Q: What surface of the target does this antibody Fv cover?

A: Several helices and adjoining loops of a Pseudoalteromonas protein containing a lysozyme inhibitor LprI N-terminal domain.

Q: Here is the target: MMLSIFLIASLSADFHLAGKTSAGLILCENLNNKATLEKIKEYSKLYNELNSYLSSELESNSDLSNRFYSAQVDFINSFENADKDKSLDESLLTTEKCQIHINKANQLIKKFQ

And the starting Fv: VH: EVQLVQSGAEVKKPGASVKVSCKASGYTSTSYRIYWVRQAPGQGLEWIGEIDPGDGYTNFNEKFKSRATLTVDTSTSTAYLELSSLRSEDTAVYYCARGFNMAYWGQGTLVTVSS VL: DIQMTQSPSSLSASVGDRVTITCKASQNFFLLFAWFQQKPGKAPKGLIRSAFYLESGVPSRFSGSGSGTDFTLTISSLQPEDFATYYCQQKHNRILTFGQGTKVEIK

Computed backbone of the complex, before any changes:
């Protein structure tokens, strides 16, 4: 029972992080003004790859899918609120921050393979 | 209160240029992108381009890339669209919109191109 | 380039009717998929962002859904103020595209 609770909590946290990370990749693809074409393609590729590994659970598990989709929308909404201050916007979508989304996506993909 | 107030209607001849302004108030203008969209009479919405006032980044619909110029004057919080080599099919209402979600729109500027 | 096919181009309906508008996107990027409402002589107004989520102040009779590249706007019980033109929008690879629009008219 305690192990099942911790495994459920860990998986829920992974899907929340996956939701946030996928939203970050799509924002970087469209809004990182300094991204090269190579980087834009990398953001899109990782977004598609991450969603591909999660697709069956997102279709069949309403709790995990709610966790994932809520994290996506919450991240986009926090971006709009942060965009009221340019310094906060730059901190969310810099090349350095977009690299963090890449790294998290690769970690999650490795975990879900 | 967030407002985007655009310049008044314009009548132009083919081959001329037009410059439409979009004055922002009620927010920090360098913190949000400005999107430009037009609508020909009886037609749908067409994206022209976007500008990030913070760093001057611009991005255009390929259709307009050779004729459109987007600028900002941060001292007056005003964005500008300039469209050159006007044709009759450029007759449209031109809108500016603020932010990634395009939640706030200007009132529109009618540009009429006729001989 | 992203191509958006919106249907129908117009429809007639009565107050209280359920109205469904569809939009076929070239890519499944629901996060950057939105619905806008435009009344005659007015600028467009955002209704739904990320395919599913109502903008603040939008009545709950509006809803969005999506499956693959097919996206749907539903008005569960049409009201007099809902007679307008509706546009879908998607952003992908820094290209912003609108659907052709659907004019909803009173029967």
């Amino acid at each position: 029972m305690m192990l099942s609770i911790f495994l459920i909590a860990s998986l829920s946290a992974d899907f929340h992080l996956a939701g946030k990370t996928s939203a970050g990749l799509i924002l970087c693809e469209n809004l990182n003004n300094k991204a090269t074409l190579e980087k834009i393609k990398e953001y899109s590729k990782l977004y598609n790859e991450l969603n591909s590994y999660l697709s069956s659970e997102l279709e069949s598990n309403s709790d995990l899918s709610n966790r994932f989709y809520s994290a996506q929308v919450d991240f986009i909404n926090s971006f709009e609120n942060a965009d009221k201050d340019k310094s906060l916007d730059e901190s969310l979508l810099t090349t350095e921050k977009c690299q963090i989304h890449i790294n998290k996506a690769n970690q999650l993909i490795k975990k879900f393979q | 209160e967030v407002q985007l107030v655009q310049s008044g209607a314009e009548v132009k001849k083919p081959g001329a240029s037009v410059k439409v302004s979009c004055k922002a108030s009620g927010y920090t203008s360098t913190s949000y992108r400005i999107y430009w969209v037009r609508q020909a009479p009886g037609q749908g919405l067409e994206w022209i381009g976007e500008i990030d006032p913070g760093d001057g980044y611009t991005n255009f619909n390929e259709k307009f890339k050779s004729r459109a110029t987007l600028t900002v004057d941060t001292s007056t919080s005003t964005a500008y669209l300039e469209l050159s080599s006007l044709r009759s099919e450029d007759t449209a209402v031109y809108y500016c919109a603020r932010g990634f979600n395009m939640a706030y729109w200007g009132q529109g500027t009618l540009v009429t191109v006729s001989s | 380039d992203i191509q958006m096919t919106q249907s129908p181009s117009s429809l007639s309906a009565s107050v209280g009717d359920r109205v469904t508008i569809t939009c076929k996107a070239s890519q499944n990027f629901f996060l950057l998929f939105a619905w806008f409402q435009q009344k005659p002589g007015k600028a467009p107004k955002g209704l739904i962002r990320s395919a599913f989520y109502l903008e603040s102040g939008v009545p709950s009779r509006f809803s969005g859904s999506g499956s693959g590249t097919d996206f749907t706007l539903t008005i569960s019980s049409l009201q007099p103020e809902d007679f307008a033109t509706y546009y879908c929008q998607q952003k992908h690879n820094r290209i912003l595209t609108f659907g052709q629009g659907t004019k909803v008219e009173i029967k």

How should I read the results?

A: All structures and binding outcomes here are computed, not measured. Numbering is sequential along each chain. Binder residues are marked heavy or light, and unmarked residues are the target's. Each trial edits the parent, the best design so far.

Q: Heavy D55 hydrogen-bonds to N33. Does heavy D55E still hold the target as well?

A: No, it is predicted to hold less well, so the parent stays. Glutamate only grazes N33 and K34, probably being too long for that bond.

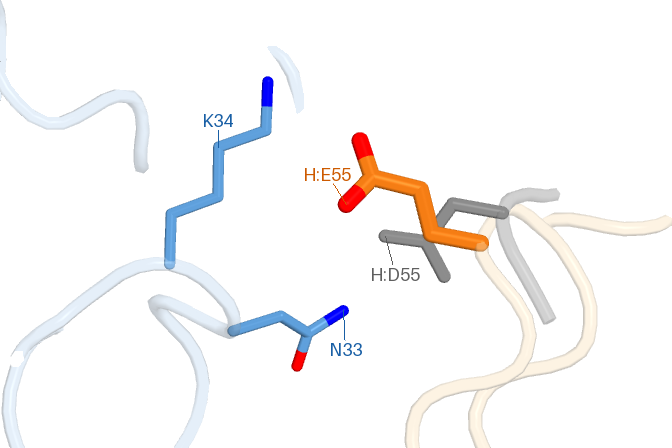
Heavy D55E, with the old side chain gray, the new one orange, and target N33 and K34 blue. These views use one predicted model apiece and draw its polar contacts as dashes; the text goes by what most predictions agree on, which may be fewer bonds.

Q: Heavy Y57L + light Y53F changes residues resting on N33 and V73, respectively. Does it outperform the parent?

A: No, it underperforms in prediction. Both contacts survive, but the Fv shifts and heavy D52 and D55 lose their hydrogen bonds to N33, a plausible cost.

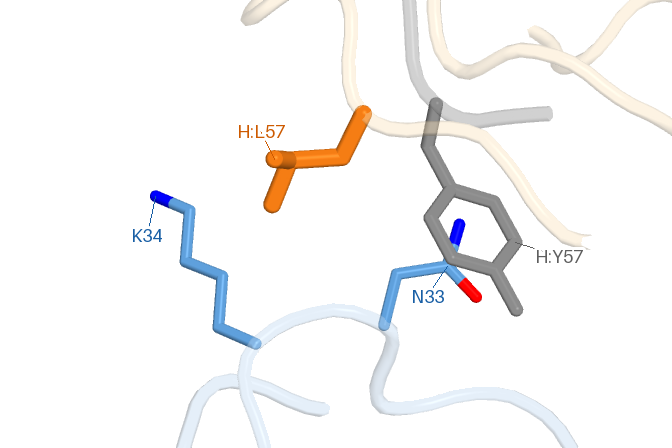
Heavy Y57L beside N33 and K34.

Q: Heavy N101 lies against E80, and light H92 grazes E29 and N30. Does heavy N101S + light H92Y retain, exceed or fall short of the parent's binding?

A: It retains the predicted binding, but is not kept. Serine brushes E80 and tyrosine skims E29, N30 and S44, apparently adding little.

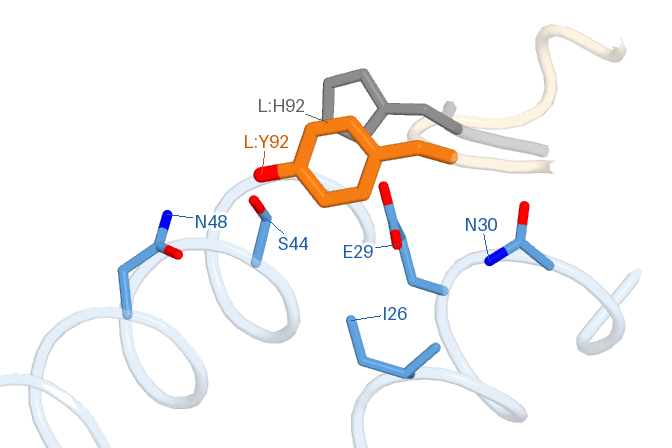
Light H92Y near E29, N30 and S44.

Q: Heavy R33 hydrogen-bonds to N33 and the L31 backbone, while light H92 is peripheral. Does heavy R33F + light H92F hold as well?

A: No, its modelled hold is weaker. The Fv moves, and heavy F33 meets N33 and E90 without arginine's hydrogen bonds, perhaps explaining the drop. Light F92 hardly reaches N30.

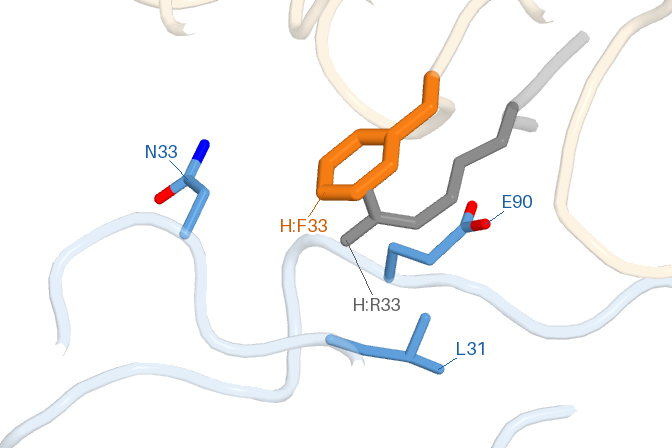
Heavy R33F among L31, N33 and E90.

Q: Light L32 touches I26, and light R49, in the framework, hydrogen-bonds to N77. Does light L32H + R49F outperform the parent?

A: No, it is predicted to underperform. Histidine adds a hydrogen bond to N30, but phenylalanine loses N77 and merely brushes I76, apparently a poor exchange.

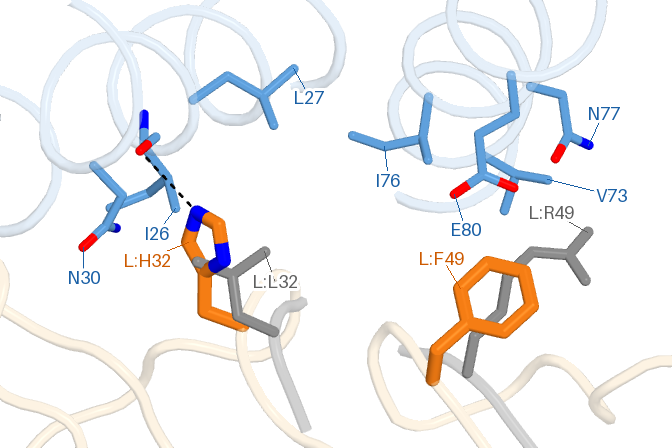
Light L32H + R49F with I26, N30, I76 and N77.

Q: Heavy Y57 rests on N33, and heavy G99 has no consistent contact. Where does heavy Y57R + G99H stand against the parent?

A: Its computed binding falls far short. No reliable binding arrangement emerges, so contacts cannot explain why.

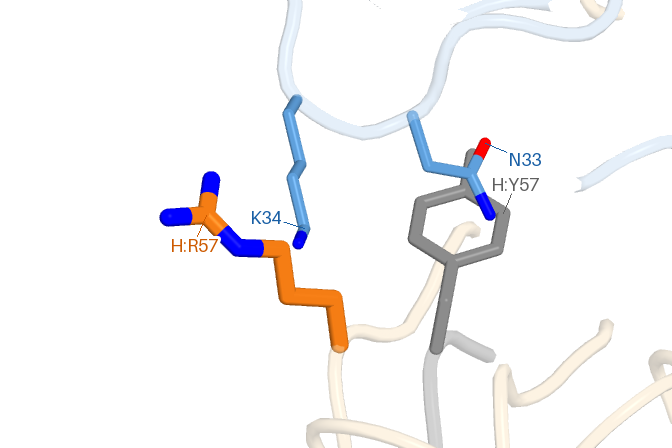
Heavy Y57R with N33 and K34.

Q: Heavy N101D alters the CDR-H3 residue against E80. Does it hold as well?

A: Yes, and even better in prediction, so it becomes the parent. The Fv resettles: aspartate hydrogen-bonds to S87, and heavy Y32 moves from D83 and K84 to S87 and L88. The new charge may favor this loop over acidic E80.

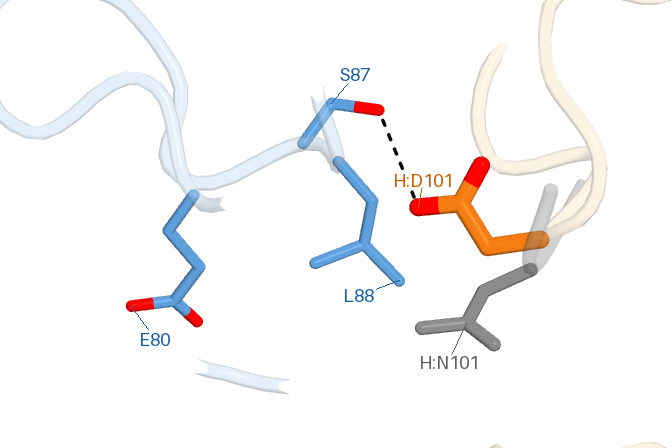
Heavy N101D with E80, S87 and L88.

Q: Light Y53 now touches N77, and light K91 touches N30. Does light Y53T + K91L outperform the parent?

A: It does in the model, and both edits carry forward. Threonine makes no lasting contact, leucine stays against N30, and heavy D101 gains a hydrogen bond to the L88 backbone. Leucine may be easier to bury than lysine, but neither edit is tested alone.

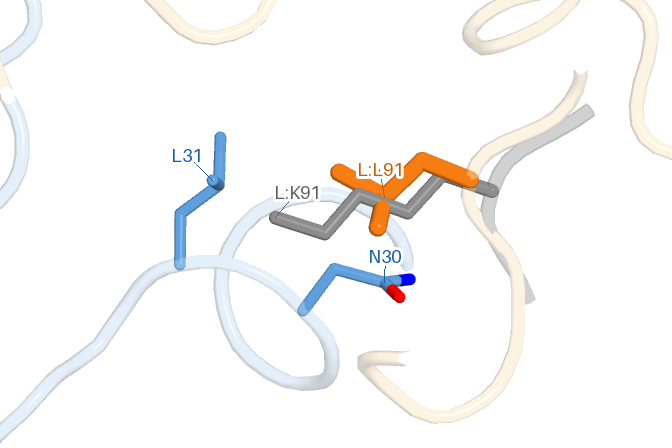
Light K91L beside target N30 and L31.

Q: Heavy Y32 lies against L88 and D89, while heavy R98 salt-bridges D85 and hydrogen-bonds to S87. How does heavy Y32K + R98L compare?

A: It retains the predicted binding, and the parent stays. Leucine loses contact, but lysine takes over the bonds to D85 and S87, suggesting either position can supply the positive charge.

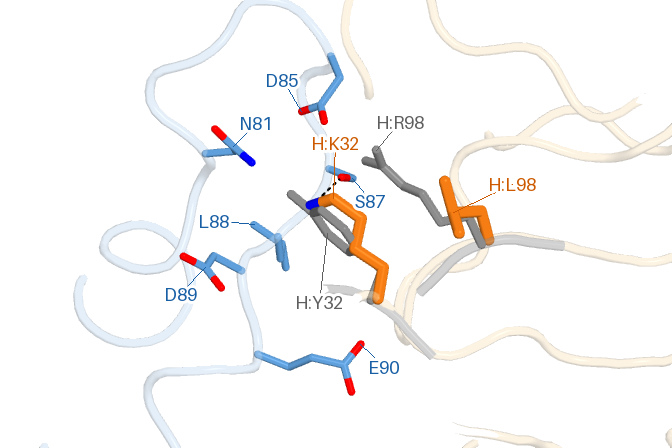
Heavy Y32K + R98L near D85, S87 and L88.

Q: Heavy R33 now salt-bridges E90 besides bonding to L31 and N33. Does heavy R33F alone hold as well?

A: No, its predicted hold weakens. Its backbone still bonds to E90, but the ring cannot supply arginine's salt bridge or side-chain hydrogen bonds, the likely cause.

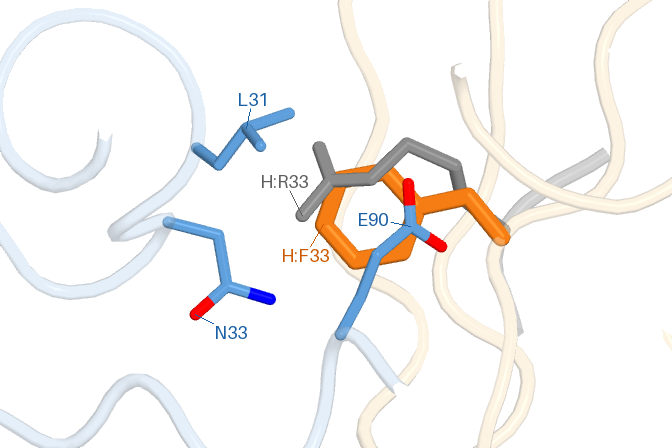
Heavy R33F with L31, N33 and E90.

Q: Heavy R98 engages D85 and S87, and the light N93 backbone bonds to N30. Does heavy R98N + light N93H outperform the parent?

A: No, it underperforms in the model. Histidine adds a hydrogen bond to E29, but asparagine loses contact, the Fv shifts, and heavy R33 releases E90. The lost salt bridges probably outweigh the gain.

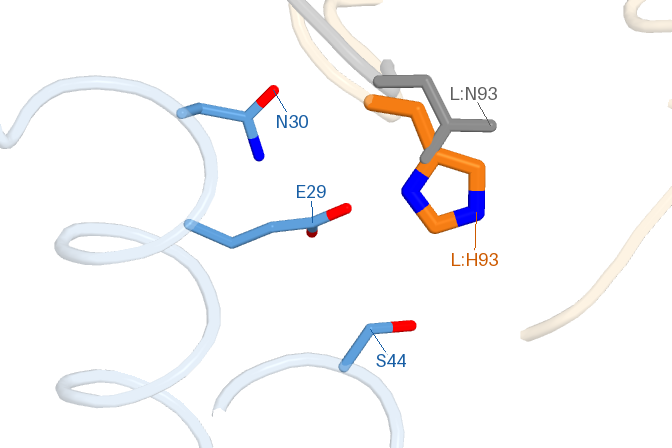
Light N93H near E29, N30 and S44.

Q: Heavy S31 skims D89, E90 and S91. Does heavy S31L match, beat or trail the parent?

A: It matches the computed binding and is not kept. Leucine only brushes E90, seemingly burying too little to matter.

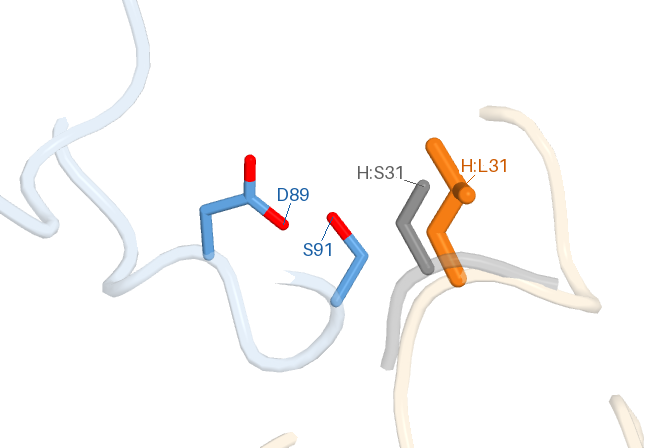
Heavy S31L near D89 and S91.

Q: Light F29 leans on Y47, and light N93 has its backbone bond to N30. Does light F29N + N93W hold as well?

A: Yes, it is predicted to hold even better, and becomes the parent. Asparagine meets I26, while tryptophan keeps the backbone bond and spreads over I40, K41 and S44. That broad ring plausibly helps, though the credit belongs to the pair.

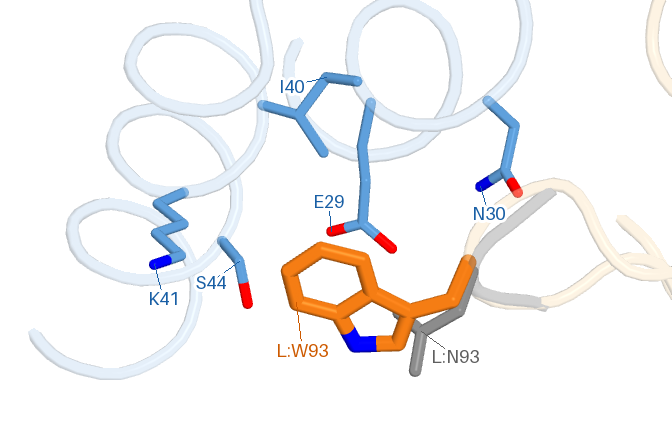
Light N93W with N30, I40, K41 and S44.

Q: Light L31 nestles among A23, Q72 and I76. Light R94 touches N30 and I40 and hydrogen-bonds to the C28, E29 and N32 backbones. Does light L31M + R94S outperform the parent?

A: No, predicted binding is far worse. Methionine trades I76 for I26, and serine keeps only a backbone bond to N30. Losing arginine's network is a likely contributor.

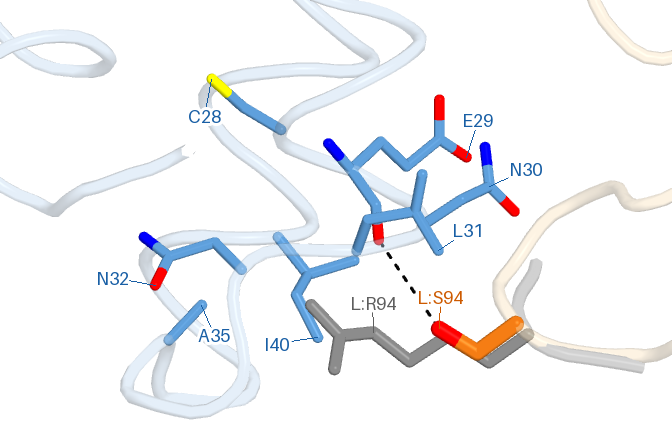
Light R94S with C28, E29, N30 and N32.

Q: Light L31 occupies that same patch, and light S50 grazes I76. Where does light L31Y + S50K stand?

A: It falls short in prediction. Tyrosine reaches I26 and L27 but leaves Q72, while lysine bonds to N77 and salt-bridges E80. Heavy D101 loses L88, which may outweigh those additions.

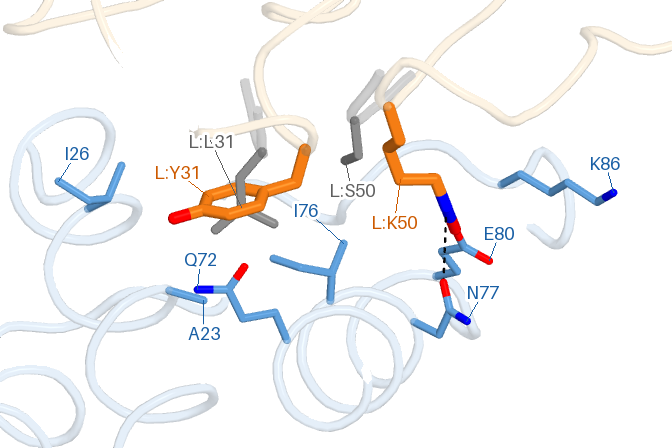
Light L31Y + S50K with A23, I76, N77 and E80.

Q: Heavy D55 bonds to N33, and light L31 contacts A23, Q72 and I76. Does heavy D55Q + light L31S hold as well?

A: No, its modelled hold is far weaker. Glutamine leaves N33 for K34, and little serine reaches only I76. Both losses could contribute.

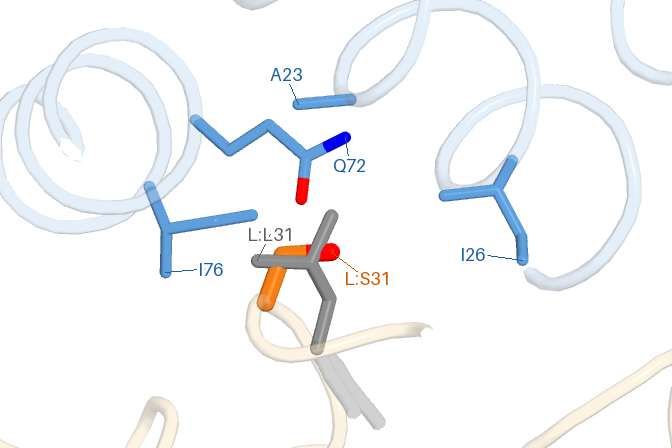
Light L31S with A23, Q72 and I76.

Q: Light R94N replaces just the arginine bonded to C28, E29 and N32. Does it outperform the parent?

A: No, it is predicted to underperform by a wide margin. Only a backbone bond to N30 remains. Asparagine is probably too short to reach the carbonyls that arginine gathers at this helix end.

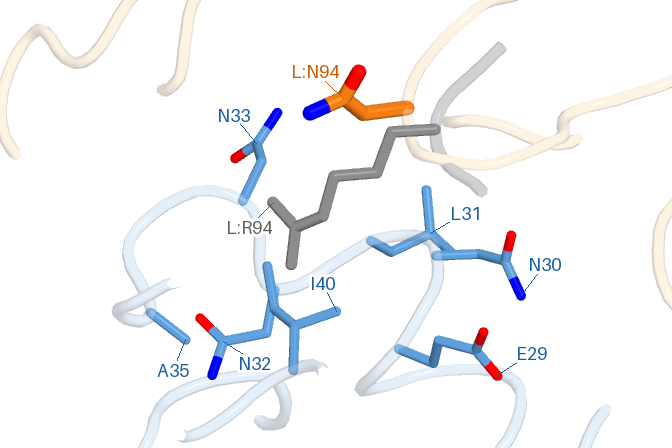
Light R94N with E29, N30, N32 and I40.

Q: Heavy D101 bonds to the L88 backbone, and light W93 covers I40, K41 and S44. Does heavy D101S + light W93Q retain, exceed or fall short of the parent's binding?

A: Its predicted binding falls far short. Serine bonds to E80 instead, and glutamine bonds to S44 but loses K41. The Fv shifts, so loosened heavy-chain contacts with D89 and E90 may contribute.

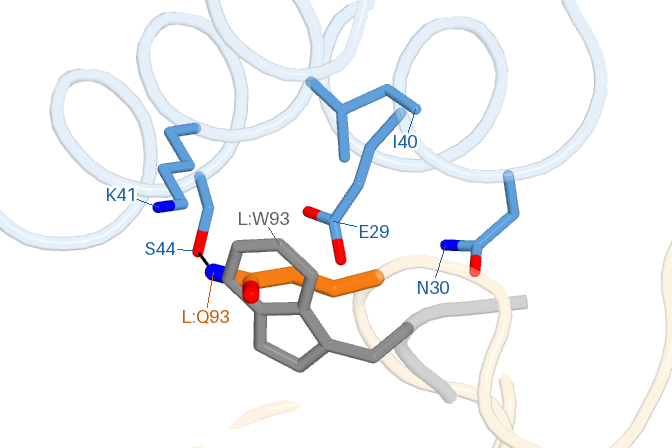
Light W93Q with E29, I40, K41 and S44.

Q: Which design is best overall?

A: The one carrying heavy N101D + light F29N + Y53T + K91L + N93W. It is predicted to bind far better than the start, with a confidently modelled interface: VH: EVQLVQSGAEVKKPGASVKVSCKASGYTSTSYRIYWVRQAPGQGLEWIGEIDPGDGYTNFNEKFKSRATLTVDTSTSTAYLELSSLRSEDTAVYYCARGFDMAYWGQGTLVTVSS VL: DIQMTQSPSSLSASVGDRVTITCKASQNNFLLFAWFQQKPGKAPKGLIRSAFTLESGVPSRFSGSGSGTDFTLTISSLQPEDFATYYCQQLHWRILTFGQGTKVEIK

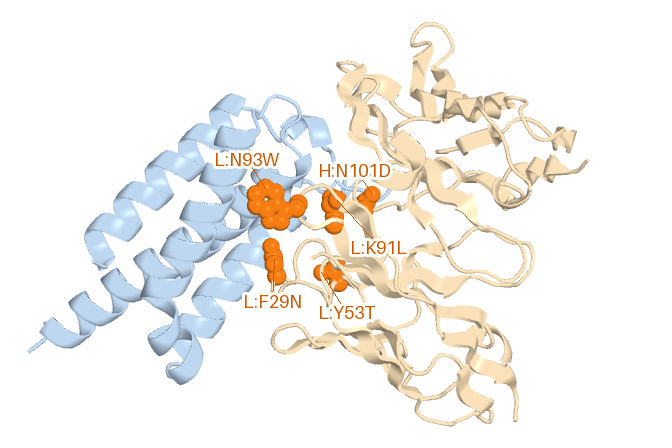
The final complex, target pale blue and binder pale orange, with side chains that differ from the start as orange spheres.

Q: What does this target want from a binder?

A: The predictions favor arginine at light 94, for the backbone around C28 to N32, and at heavy 33, for L31, N33 and E90. They favor short, acidic aspartate at heavy 55 beside N33 and at heavy 101 beside S87 and L88. Single edits support each of these.

Paired edits suggest a broad aromatic at light 93, leucine at light 31 and 91, arginine at light 49, and a positive charge near D85. The predictions argue against shortening light R94, making heavy R33 aromatic, lengthening heavy D55, or adding contacts at the expense of those from D85 to E90.